Researcher: The target is a TIGR02391 family protein from Streptomyces: MAAARTVNRRLQQKLGRHDIGETDLCMQAFDMKDPAAGKPRLRFDGDRNTPTWRARQEGAKYLAAGAFLALRNVAAHEDEVTWTEQEALEHLATLSVLARRIEQCAVERAT

The starting minibinder is: SEERARFLARFIRRFFELFDRAAAEAGDEGISRERLREIFSALRELVERRAPPDLVPFLRDKILELVPVFARRYGFSGDEGAGELSAFLRASQ

Structure prediction before any mutation:
Amino acid sequence: MAAARTVNRRLQQKLGRHDIGETDLCMQAFDMKDPAAGKPRLRFDGDRNTPTWRARQEGAKYLAAGAFLALRNVAAHEDEVTWTEQEALEHLATLSVLARRIEQCAVERAT
Amino acid sequence: SEERARFLARFIRRFFELFDRAAAEAGDEGISRERLREIFSALRELVERRAPPDLVPFLRDKILELVPVFARRYGFSGDEGAGELSAFLRASQ
């Protein structure tokens, strides 16, 4: 019966165990599509009709998506970490780099 | 050094766990100011109780750097910038 599957899904939502959704939200934040209800965008300043702006915008999207995937994988396996201390600090610095790009953006929302 | 690396990984894990949970609960309104304070306090408590002592000042600063900025990623109040959120969190210490 499908009832057990529905309960299992609700338990996953209750526990806050989302598998890929957070990566999709990160990619949606920097996506070049116009914002929609519940889908605000992060936008760098500058002329959006230039290749330079497009490269900056798309570069941030892929960097953010890749960083979240890699860093979540670490979070899932913390007790198996084989990093040196310097490598661990480099992973934390990656969060700081992403934070700087987010901070450089304005939030654009649907009207 | 291995202990320190493991703690840093635990910190990263906790950071994502707290934001993922808050985002799942927030819906279209984004993460509330009260929920953001709870995330901040949980990360501070982890660092104060469990971090190797020489990492404490560094991670304290990291929490203030990262939490307000990542709140904006999840649509936290459109009127507040990261600086205003950081000031609010400092006042809550």

Modeller: All structures and binding outcomes here come from computation, not measurement.

Researcher: The first round is R73->E, in the binder's third helix, where the arginine lies against target C26 and F68. What happens?

Modeller: It scores far below the starting design, with no reliable placement on the target. Reversing the charge may upset this contact, but without a trustworthy structure the cause is uncertain.

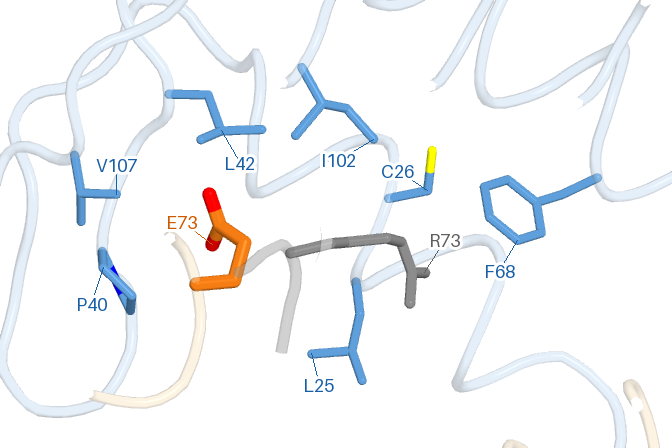
R73->E near target C26 and F68, with the old side chain gray, the new one orange and target residues blue. Only one of the repeated predictions is pictured each time, with dashes for its possible hydrogen bonds; the text goes by what most predictions agree on, which may be fewer bonds.

Researcher: What about A5->Q in the first helix? The alanine only grazes target W83, T84, E85 and A88.

Modeller: The calculation strongly disfavors it and finds no convincing binding arrangement. The alanine probably occupies a gap too narrow for glutamine.

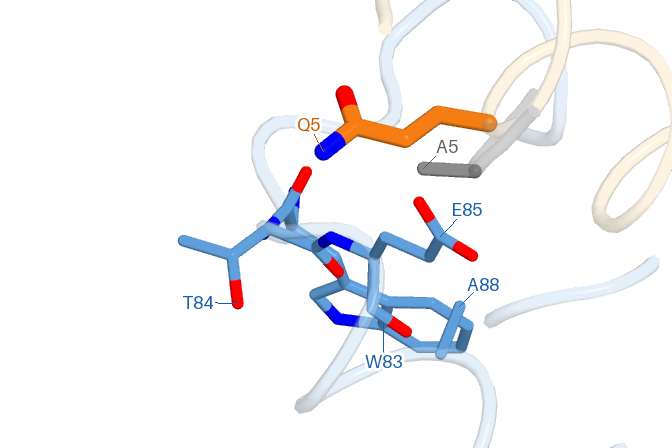
A5->Q beside target W83, T84, E85 and A88.

Researcher: F40->H changes a second-helix residue with no lasting target contact. Does it matter?

Modeller: It is predicted to bind much more tightly and becomes the baseline. The histidine makes no steady contact either, but the binder repositions: its E65 settles against target S96 and A99, and its V69 reaches target F68, while its F58 and F70 lose some packing. The effect appears indirect, and the contacts don't explain its size.

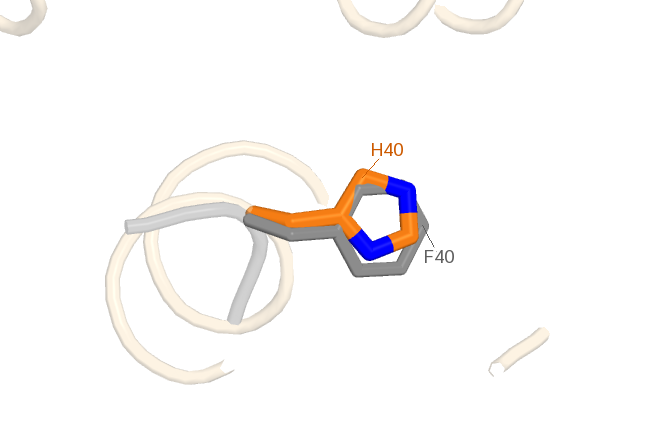
F40->H, with no target residue close enough to show.

Researcher: And D20->S, where the first-helix aspartate forms a salt bridge with target R72?

Modeller: That is expected to hurt, so the aspartate stays. Serine hydrogen-bonds to target E22, but the binder shifts and its E65 leaves target S96 and A99. A neutral hydroxyl seems a poor substitute for the charge pair.

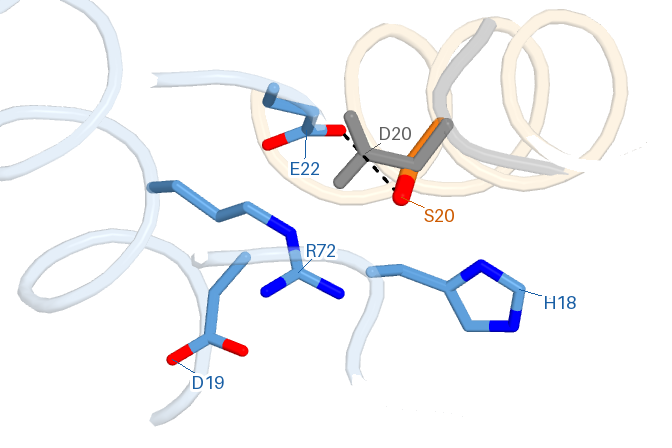
D20->S near target E22 and R72.

Researcher: Suppose R73->E is made on the baseline carrying H40. The arginine still rests against target C26 and F68.

Modeller: This time it is predicted to be tolerated, without a gain, and is not kept. The glutamate touches target M27 and F68, and binder Y74 also reaches F68. Positive charge here is apparently dispensable in this background, so the earlier loss may reflect a more fragile starting interface.

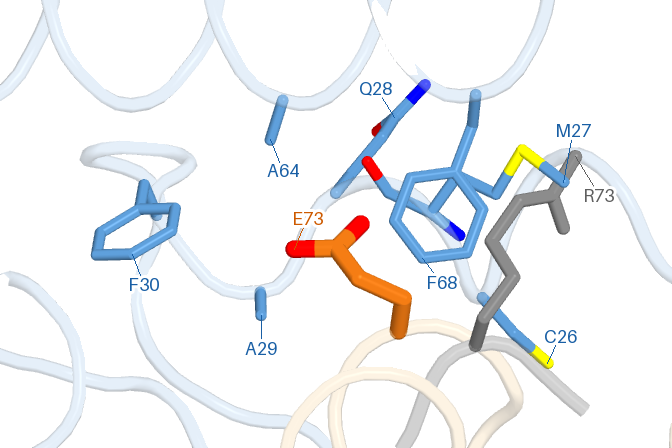
R73->E near target C26, M27 and F68.

Researcher: Next door is the binder's R72, which leans on target L42. How does R72->L fare?

Modeller: It scores above the baseline and is carried forward. The leucine meets target C26 and I102 as the binder moves, although binder R13 loses its salt bridge to target E78. This nonpolar patch plausibly suits a hydrocarbon side chain better than a charged one.

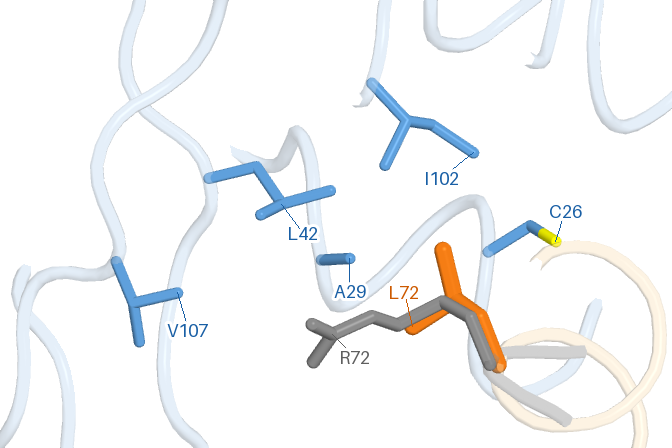
R72->L among target C26, A29, L42 and I102.

Researcher: What of A24->E, at a binder position with no stable target contact?

Modeller: Predicted binding is essentially unchanged, and the alanine stays. Glutamate finds no steady partner either, which would explain the indifference.

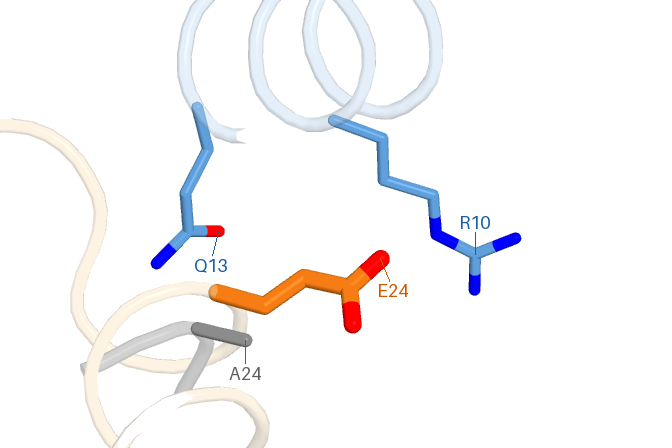
A24->E with target R10 and Q13.

Researcher: Binder Y74, in the third helix, just brushes target L25. What does Y74->R do?

Modeller: The variant is predicted to bind more weakly and is dropped. Arginine makes fuller contact with that leucine, but the binder shifts, pulling its V69 off target F68 and L98. A local gain may be costing better packing elsewhere.

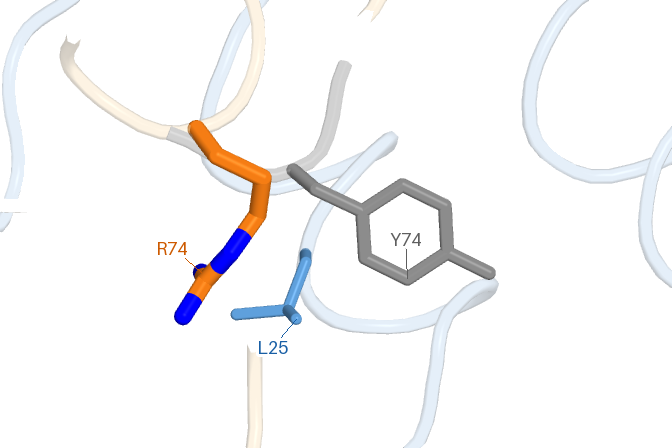
Y74->R beside target L25.

Researcher: Back in the first helix, L8 nestles against target A88 and L89. How about L8->R?

Modeller: The mutation is predicted to be severely damaging, and no dependable complex emerges. Pressing a long, charged side chain onto those nonpolar residues is the likely problem.

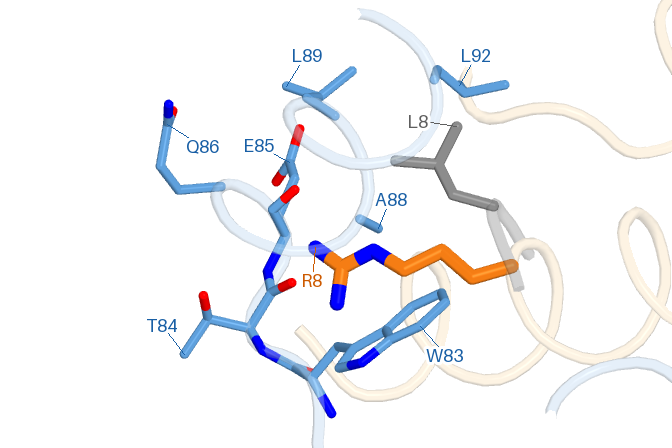
L8->R near target A88, L89 and L92.

Researcher: And K62->F? That third-helix lysine hydrogen-bonds to target S96.

Modeller: It scores far below the baseline, with the binder's position left unresolved. Phenylalanine cannot supply the hydrogen bond, and its rigid ring may fit poorly where a flexible chain lay.

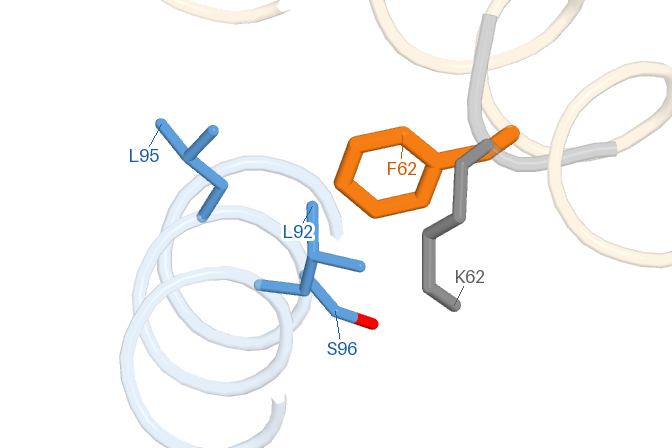
K62->F near target L92, L95 and S96.

Researcher: Binder L72 touches target C26 and I102. What follows from L72->F?

Modeller: It scores about level, so leucine remains. The ring keeps target I102 and trades C26 for P40, L42 and V107. Either hydrophobic residue seems to serve, and covering more surface brings no evident benefit.

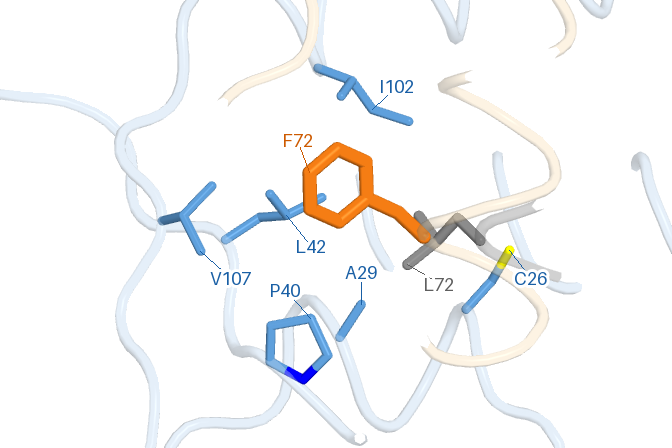
L72->F among target C26, P40, L42, I102 and V107.

Researcher: Binder R13, in the first helix, now lies against target V74 and A75. What about R13->N?

Modeller: The calculation has no real preference, and the baseline stands. Asparagine touches target A75 and E78, while binder R10 also picks up E78. With its salt bridge already gone, the arginine's charge probably contributes little.

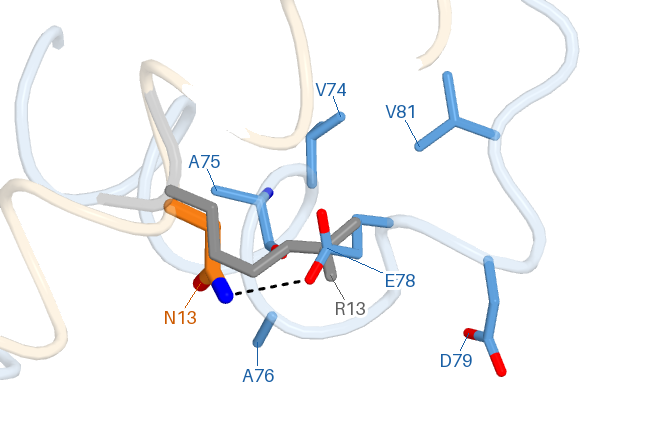
R13->N near target V74, A75 and E78.

Researcher: And R13->F, replacing the same arginine beside target V74 and A75?

Modeller: That is predicted to be advantageous and gives a new baseline. The ring keeps those contacts and extends to target E78, V81 and W83, though the binder shifts and its A9 leaves V81. A broad nonpolar face likely fills this largely hydrophobic site better than arginine or asparagine.

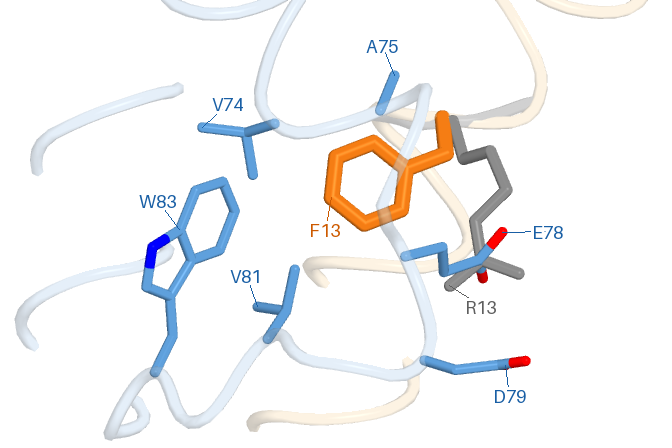
R13->F among target V74, A75, E78, V81 and W83.

Researcher: One helical turn along, binder F16 contacts target F68, L71, R72 and A75. How does F16->L compare?

Modeller: It is expected to hurt badly. Leucine retains target F68 and L71 but misses R72 and A75, and the binder moves. Hydrophobicity alone seems insufficient without the ring's reach and flat shape.

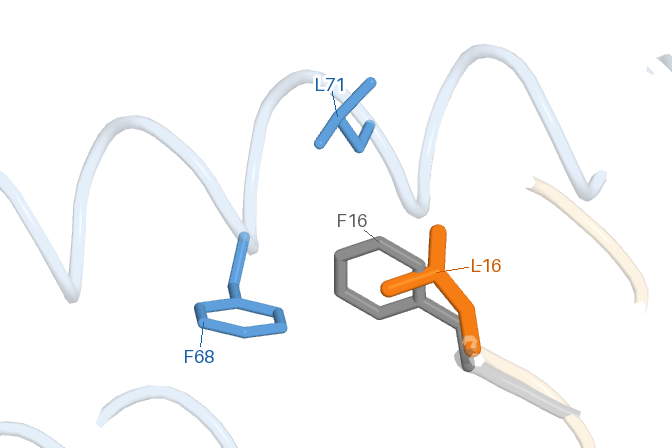
F16->L beside target F68 and L71.

Researcher: In the third helix, V69 sits among target F68, L98, A99 and I102. What does V69->W give?

Modeller: Much weaker predicted binding. Tryptophan touches the same residues, but binder L72 loses target C26 and I102, and binder R73 loses a salt bridge to target D24. The bulky ring probably props its neighbors away from the surface.

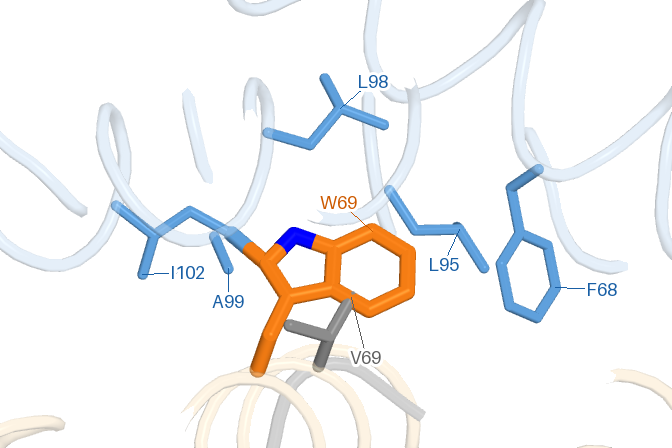
V69->W among target F68, L98, A99 and I102.

Researcher: And V69->T, at that same valine?

Modeller: It is strongly disfavored too. Threonine keeps target A99 and I102 but loses F68 and L98, and as the binder shifts, its F13 leaves target V74, V81 and W83. Threonine is about valine's size, which suggests that its hydroxyl is unwelcome in this nonpolar pocket.

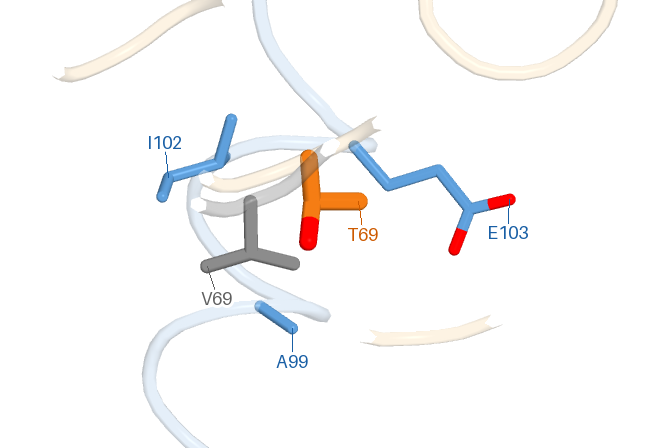
V69->T near target A99, I102 and E103.

Researcher: Which design comes out best overall?

Modeller: The one combining F40->H, R72->L and R13->F. It scores far above the start, with a confidently modelled interface. Its sequence is: SEERARFLARFIFRFFELFDRAAAEAGDEGISRERLREIHSALRELVERRAPPDLVPFLRDKILELVPVFALRYGFSGDEGAGELSAFLRASQ

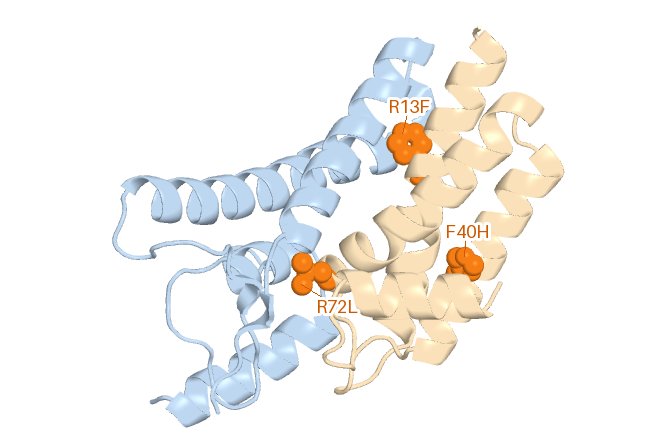
The final complex, with the target pale blue, the binder pale orange and the mutated side chains as orange spheres.

Researcher: So what does this target want from a binder?

Modeller: The predictions favor two helices presenting well-fitted nonpolar side chains. On the binder's first helix, that means a small residue at 5, leucine at 8 against target A88 and L89, and aromatic rings at 13 and 16, covering target V74, V81 and W83 and target F68, L71 and A75 respectively. On the third helix, they favor a compact hydrophobic residue at 69 and leucine or phenylalanine at 72, both against target I102.

They also favor keeping binder D20 paired with target R72, binder K62 bonded to target S96, and tyrosine at 74. Histidine is preferred at 40, away from the interface, for unclear reasons. What the calculation disfavors is added bulk at 5 or 69, charge at 8, a hydroxyl at 69, an aromatic ring at 62 and a smaller side chain at 16.